The target is the hypervirulence associated protein TUDOR domain-containing protein, or possibly one domain of it.

Target sequence: MSEEFKQGDKVEWKTSQGKTTGEVEKKLTSPTEIKGHHVAASKDHPEYLVKSEKTGKEAAHKPDALDKVEE

Starting antibody Fv, with heavy (HC) and light (LC) chains each numbered sequentially: VH: EVQLVQSGAEVKKPGSSVKVSCKASGGSFRYSLISWVRQAPGQGLEWMGAIAVVFDANNYAQKFQGRVTITADESTSTAYMELSSLRSEDTAVYYCARLSLDSPPEYYWGQGTLVTVSS VL: NFMLTQPHSVSESPGKTVTISCTRSSGSITSSNVQWYQQRPGSAPTTVIYENSERPSGVPDRFSGSIDSSSNSASLTISGLKTEDEADYYCQSWDSSEYEFIFGGGTKLTVL

Co-folded model of the target and the binder:
Amino acid sequence: MSEEFKQGDKVEWKTSQGKTTGEVEKKLTSPTEIKGHHVAASKDHPEYLVKSEKTGKEAAHKPDALDKVEE
Amino acid sequence: EVQLVQSGAEVKKPGSSVKVSCKASGGSFRYSLISWVRQAPGQGLEWMGAIAVVFDANNYAQKFQGRVTITADESTSTAYMELSSLRSEDTAVYYCARLSLDSPPEYYWGQGTLVTVSS
Amino acid sequence: NFMLTQPHSVSESPGKTVTISCTRSSGSITSSNVQWYQQRPGSAPTTVIYENSERPSGVPDRFSGSIDSSSNSASLTISGLKTEDEADYYCQSWDSSEYEFIFGGGTKLTVL
């Protein structure tokens, strides 16, 4: 994976309600399936926990679903 | 170093509830998946459910739906499992087990809590 | 849910090699990663294999895990058996259709 994000990076992604923005909180490297959340992360294919600016809710996304937003 | 320390043994009457605590130290509690697993005397391991702390989201084994509640408190780095409507067959050692979502997916286990349900 | 079937017991002499099987009843063994736990009498389980074949730090390389898709099974192999390896061993996998961890029934290893 060539794309890397760091904690605090400003990012945007698509939701069912349109594009939203937020911050990268954590790089995830372990998978889990828990109610309402599907994380398919591994060391070689990490996912990123992001926190929405609008809702304050966390979600995990693959790198290719995130776009870095400059200030 | 990751450590999980569970609350002490309990003796309960049928029909009551028990709440077992699991205090984590080392690593990041926020990015933990905490599973609860029990083991009746002489029997194998039985998964009860889990909580992903950061999402505040649970899965429960179907056998325990309606009787089990798993919660977490980030301020104390402590997870809890509450089992209600206790029966004698709920006598078991109850373990919490932790894996970090930001680390290799290996579980670290607490020391276990014996819960005895007797009249 | 699927089941994970293990032999009830296995035994082997010190210095020898033992393999403990874990056969999945429905769906593919490759659908989810398999973990292996060691539990000595009176103690909590400890992880000896995660992600099918990975060893946690501190687990000797004489412990190895493997997957055989043709028999729909996982195996834990312990070479150079030592008396301290005498324990119960459990395989575990994830059932994504039911959102549950599934444990095998456990295998008692006796080192004679």
């Amino acid at each position: 994976m060539s794309e890397e994000f760091k904690q605090g990076d400003k990012v945007e992604w698509k939701t069912s309600q349109g594009k939203t923005t937020g911050e990268v909180e954590k790089k995830l490297t372990s998978p889990t399936e828990i109610k309402g959340h599907h994380v398919a992360a591994s060391k070689d294919h990490p996912e990123y926990l992001v926190k929405s600016e609008k809702t304050g809710k966390e979600a995990a996304h693959k790198p290719d679903a995130l776009d870095k937003v400059e200030e | 170093e990751v450590q999980l320390v569970q609350s002490g043994a309990e003796v309960k009457k049928p029909g009551s509830s028990v709440k077992v605590s699991c205090k984590a130290s080392g690593g990041s509690f926020r990015y933990s998946l905490i599973s609860w697993v029990r083991q009746a005397p002489g029997q194998g391991l039985e998964w009860m459910g889990a909580i992903a702390v950061v999402f505040d989201a649970n899965n429960y084994a179907q056998k325990f739906q309606g009787r089990v509640t798993i919660t977490a408190d980030e301020s104390t780095s402590t997870a809890y499992m509450e089992l209600s409507s206790l029966r004698s067959e709920d006598t078991a050692v109850y373990y919490c087990a932790r894996l970090s979502l930001d680390s290799p997916p290996e579980y670290y286990w607490g020391q276990g809590t014996l819960v005895t349900v007797s009249s | 849910n699927f089941m994970l079937t293990q032999p009830h017991s296995v035994s082997e002499s010190p210095g020898k090699t033992v393999t403990i099987s874990c056969t999945r009843s429905s769906g593919s063994i490759t659908s989810s990663n398999v973990q292996w736990y060691q539990q000595r009498p009176g103690s909590a389980p400890t992880t000896v294999i995660y992600e099918n074949s990975e060893r946690p730090s501190g687990v000797p390389d004489r412990f190895s895990g493997s997957i055989d898709s043709s028999s729909n099974s996982a195996s834990l192999t312990i070479s150079g058996l030592k008396t301290e390896d005498e324990a119960d061993y459990y395989c575990q996998s994830w059932d994504s259709s039911e959102y549950e961890f599934i444990f095998g029934g456990g295998t008692k290893l006796t080192v004679l």

All structures and changes in binding described here come from prediction, not measurement.

What happens when HC R30N puts a short, neutral side chain in CDR-H1? The design ranks far worse than the start, which remains the baseline, the best design so far. The arginine forms salt bridges with target E25 and E58, whereas the asparagine variant cannot be placed reliably on the target. Losing the positive charge beside these acids is the likely cause.

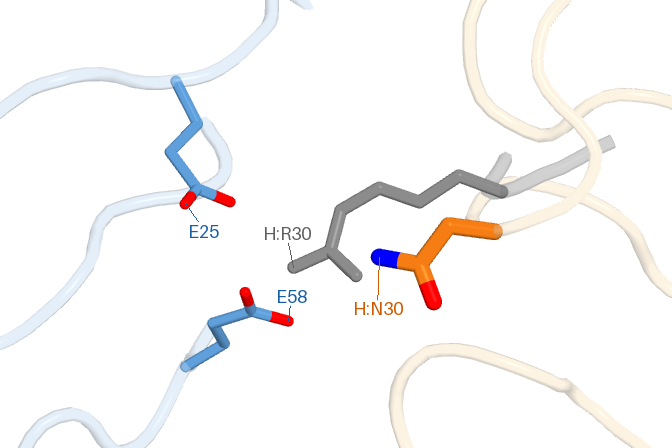
HC R30N near target E25 and E58, with the old side chain in gray, the new one in orange and target residues in blue. Here and below, any dashes link polar atoms that lie close in one sampled model; the text counts only contacts that most of the models share.

How does the design respond to LC S96I, in CDR-L3? It ranks about the same, and the baseline keeps its serine. That serine only grazes target E33, while isoleucine rests against it, but LC W94 loses its hydrogen bond to the same glutamate. The gain and loss may cancel.

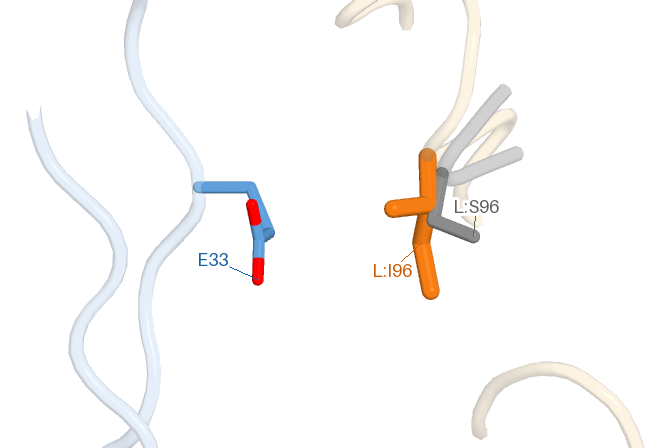
LC S96I beside target E33.

What does HC F55I, an exchange of hydrophobic residues in CDR-H2, do? It is predicted to destabilize the complex greatly and is dropped. Phenylalanine lies against target H37, V39, L49 and E58, and with isoleucine no dependable binding mode emerges. A smaller, branched side chain probably cannot cover the surface that the flat ring spans.

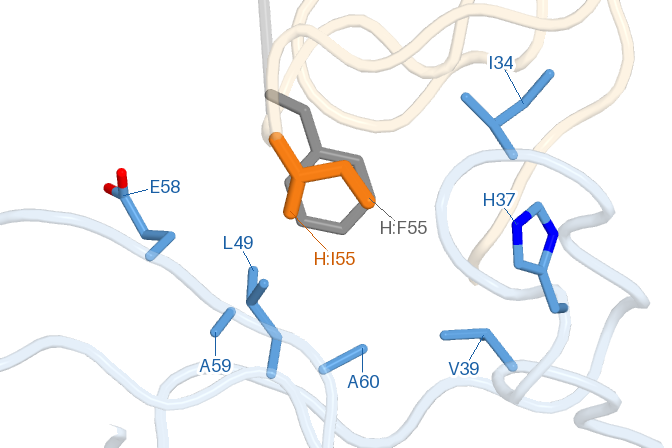
HC F55I among target I34, H37, V39, L49, E58, A59 and A60.

What if HC F55V comes together with LC S96H and LC Y99F? This step ranks far worse, leaving the baseline unchanged. It removes the HC F55 ring again and alters two LC residues next to target E33. The modelled complex is too uncertain to show new contacts. The previous step makes the lost ring a suspect, though the three effects cannot be separated.

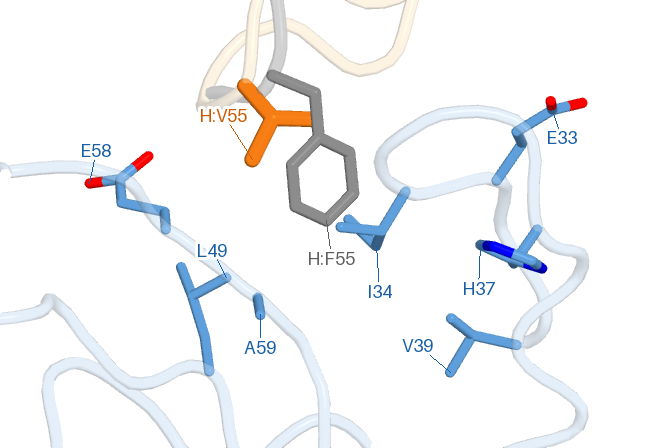
HC F55V with target E33, I34, H37, V39, L49, E58 and A59.

What follows when HC L99K brings a charge into CDR-H3? The mutation is predicted to stabilize the complex greatly, and it enters the baseline. Leucine hardly reaches target S30, but lysine donates a hydrogen bond to the backbone of target P31 and forms a salt bridge with E33. Its long, amine-tipped side chain seems well matched to these oxygen atoms. Nearby, HC A57 and N59 lose contact with target I34, while HC N59 and LC Y99 settle against target K35.

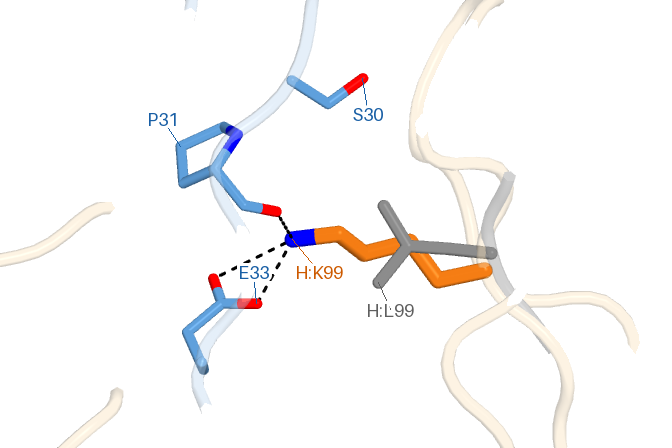
HC L99K with target S30, P31 and E33.

How do HC Y31Q, HC F55N and LC W94N fare, each trading an aromatic ring for an amide? Together they rank far worse than the new baseline and are discarded. HC Y31 normally hydrogen-bonds to target E25 and leans on K26 and L49, HC F55 covers the patch around target V39, and LC W94 meets target E33. The variant has no trustworthy placement, plausibly because amides replace so little of that packing surface.

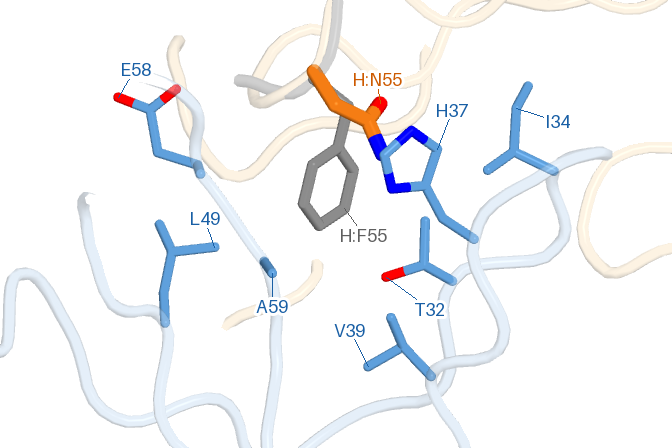
HC F55N, laid onto the earlier design's pose, with target T32, I34, H37, V39, L49, E58 and A59.

Where does the combination of HC R30L, HC S100V and LC F101T land? It ranks far worse, so none is kept. The old residues supply, respectively, salt bridges to target E25 and E58, a backbone hydrogen bond to S30, and packing against E33. None of the replacements holds a lasting contact. The missing charge probably contributes, but this step cannot apportion the damage.

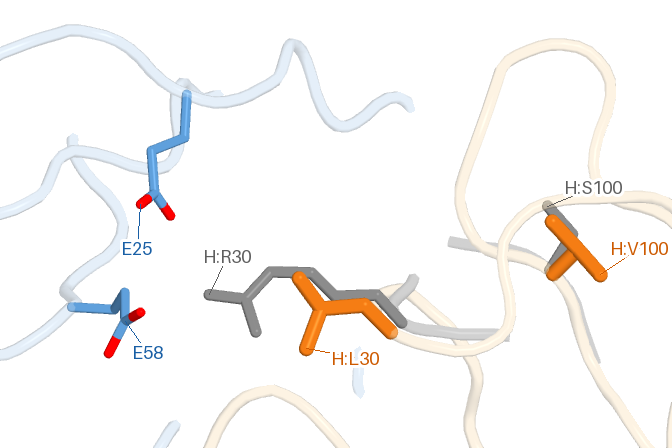
HC R30L and HC S100V, shown with target E25 and E58.

What about HC R30S alone? It is predicted to destabilize the complex, and arginine stays. Serine makes no persistent contact, so the salt bridges to target E25 and E58 vanish, and neighbouring HC Y31 stops packing against E25. As with asparagine and leucine, a neutral residue appears to leave the acids without a suitable partner.

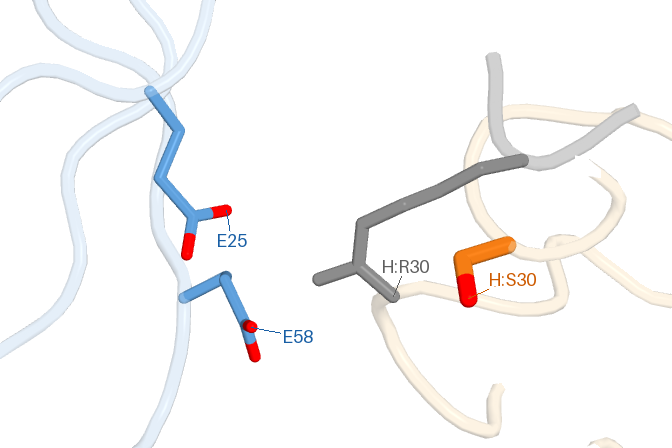
HC R30S near target E25 and E58.

How does HC R30K compare? It ranks better and becomes the baseline. Lysine preserves the salt bridges to target E25 and E58, supporting the idea that positive charge matters here. It also comes close to the like charge of target K51, and the contacts do not explain its advantage over arginine.

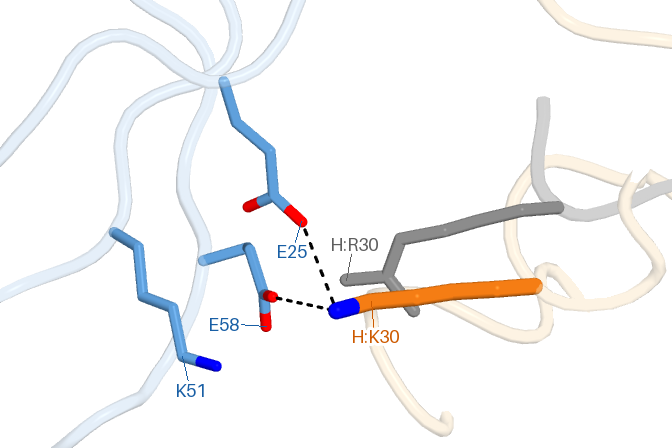
HC R30K with target E25, K51 and E58.

What is the effect of removing a CDR-H3 side chain with HC S103G? The design ranks worse, so serine is retained. In this baseline, serine hydrogen-bonds to target T29 and packs against it, while glycine offers only backbone hydrogen bonds to T29 and S30. LC E51 also loses a hydrogen bond to target S30, although packing on target I34 increases. The lost contacts, or the extra flexibility glycine gives a loop, may outweigh that gain.

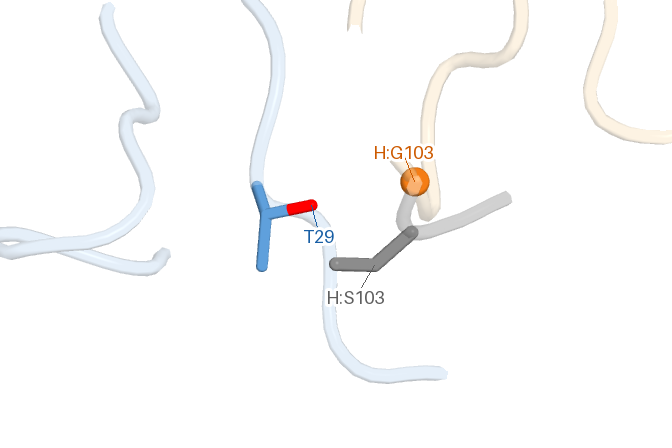
HC S103G beside target T29.

What comes of making HC A57V, HC S100A and LC F101M at once? The trio is predicted to stabilize the complex, and all three are carried forward. In CDR-H2, valine presses against target I34 and H37, which alanine merely brushes. HC A100 makes only glancing contact with target S30, and LC M101 gives up the phenylalanine's contact with target E33. HC L33 and N59 also close in on target I34 as HC A52 loosens from it. Better hydrophobic coverage there is a plausible explanation, but no mutation is tested alone.

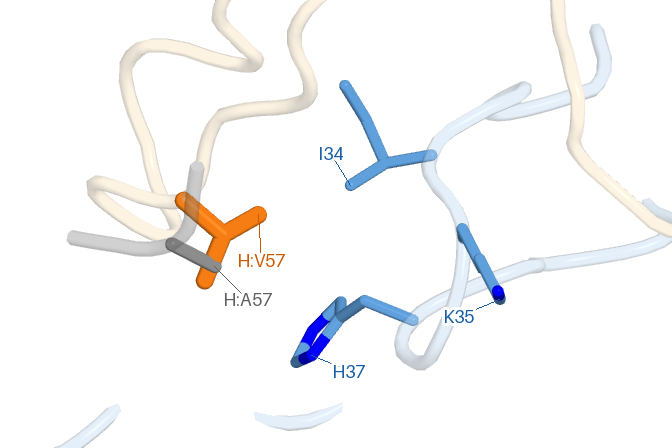
HC A57V with target I34, K35 and H37.

What difference does one more carbon make in HC V54I, in CDR-H2? This variant ranks worse and is set aside. Valine contacts target E58, and isoleucine reaches L49 as well. However, HC F55 loses its packing on target T32 and E58, and HC L33 parts from target I34. The added bulk may nudge the neighbouring ring out of place, so a local gain has to be weighed against the whole interface.

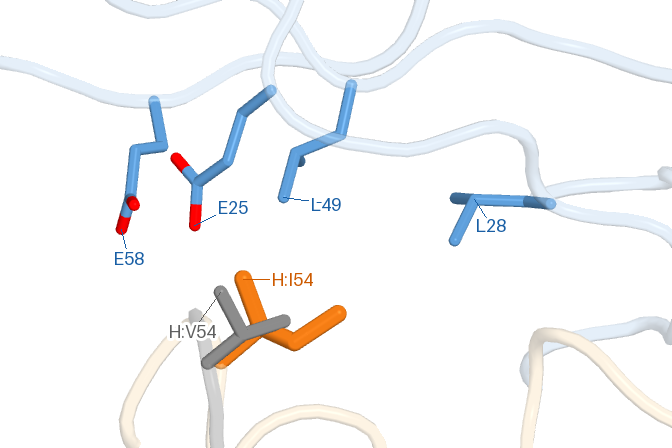
HC V54I with target E25, L28, L49 and E58.

How does the baseline take HC A52M, HC F55L and HC K99Q together? They are predicted to destabilize the complex severely and are not adopted. Methionine adds bulk where alanine sits lightly by target T32 and I34, leucine replaces the broadly packed ring, and glutamine lacks the charge for lysine's salt bridge to target E33. Any of these could hurt, and there is no reliable structure to distinguish them.

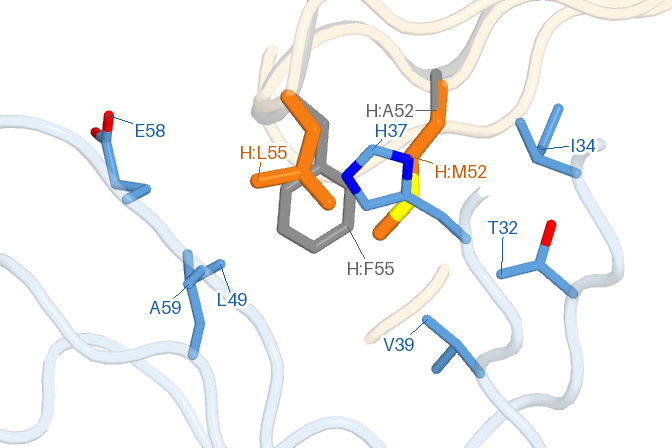
HC F55L and HC A52M among target T32, I34, H37, V39, L49, E58 and A59.

What results from HC Y31W, HC I51V and HC S103M, one mutation in each HC binding loop? The design ranks far worse, and the baseline stands. Tryptophan is larger than tyrosine and lacks its hydroxyl, the likely partner of target E25. Methionine adds length where the serine's backbone bonds to target T29 and S30, while HC I51 scarcely meets target I34 to begin with. Crowding is possible, but the variant's position on the target is too uncertain to tell.

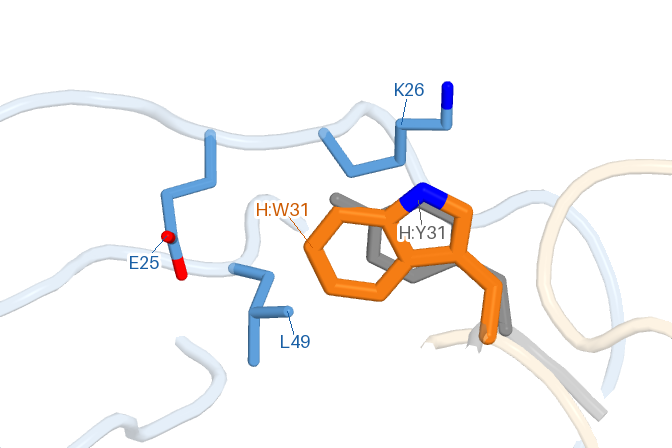
HC Y31W with target E25, K26 and L49.

What happens when LC Y99A shortens a CDR-L3 side chain to a methyl group? The result ranks worse, and tyrosine is kept. Its ring lies along target E33, I34, K35 and H38, with a hydrogen bond to H38, whereas alanine touches only K35. LC E98 also loses its salt bridge to target K35, suggesting that the tyrosine helps position its neighbour as well as covering the target loop.

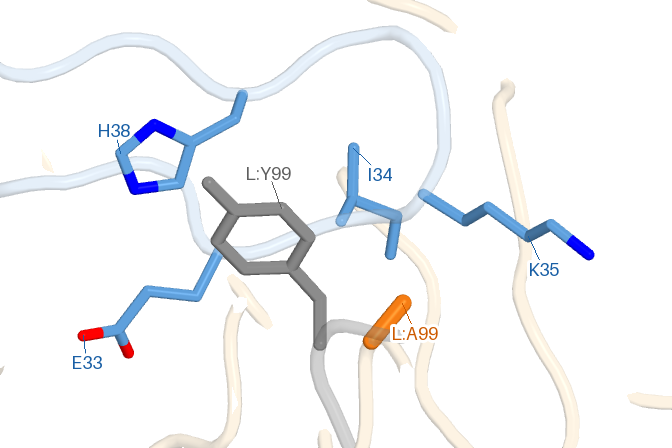
LC Y99A with target E33, I34, K35 and H38.

The best design overall carries HC R30K, A57V, L99K and S100A, plus LC F101M. It ranks far better than the start, and its interface is predicted with confidence.

Final sequence: VH: EVQLVQSGAEVKKPGSSVKVSCKASGGSFKYSLISWVRQAPGQGLEWMGAIAVVFDVNNYAQKFQGRVTITADESTSTAYMELSSLRSEDTAVYYCARKALDSPPEYYWGQGTLVTVSS VL: NFMLTQPHSVSESPGKTVTISCTRSSGSITSSNVQWYQQRPGSAPTTVIYENSERPSGVPDRFSGSIDSSSNSASLTISGLKTEDEADYYCQSWDSSEYEMIFGGGTKLTVL

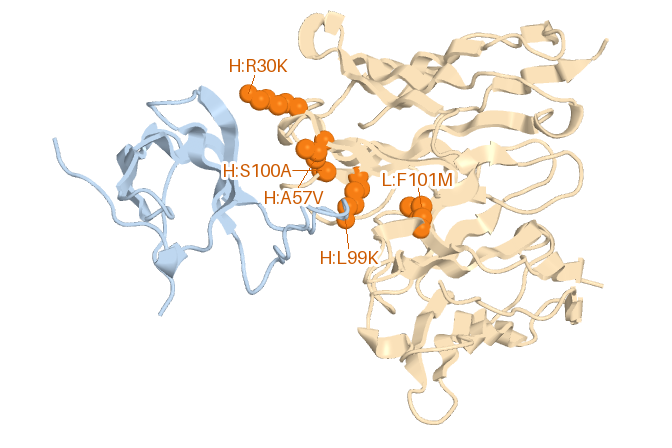
The whole final complex, with the target in pale blue, the binder in pale orange and side chains that differ from the start as orange spheres.

Against this target, the predictions favor positive charges facing its acids: lysine at HC 30 for target E25 and E58, with arginine second, and lysine at HC 99 for target E33 and the P31 backbone. They also favor phenylalanine at HC 55, spread over target H37, V39 and L49, and tyrosine at LC 99 along the target loop from E33 to H38. Valine is preferred to isoleucine at HC 54, and serine to glycine at HC 103.

Other features of the best model are not tested singly. These include HC Y31 by target E25, LC W94 by target E33, HC V57 on target I34, and the HC L101 backbone pairing with target T29 and S30. The same goes for the acidic HC D102 and LC E98, which face target K26 and K35 respectively.

The predictions argue against neutral residues at HC 30, non-aromatic replacements at HC 55, extra bulk at HC 54, and stripping back the side chains at HC 103 or LC 99.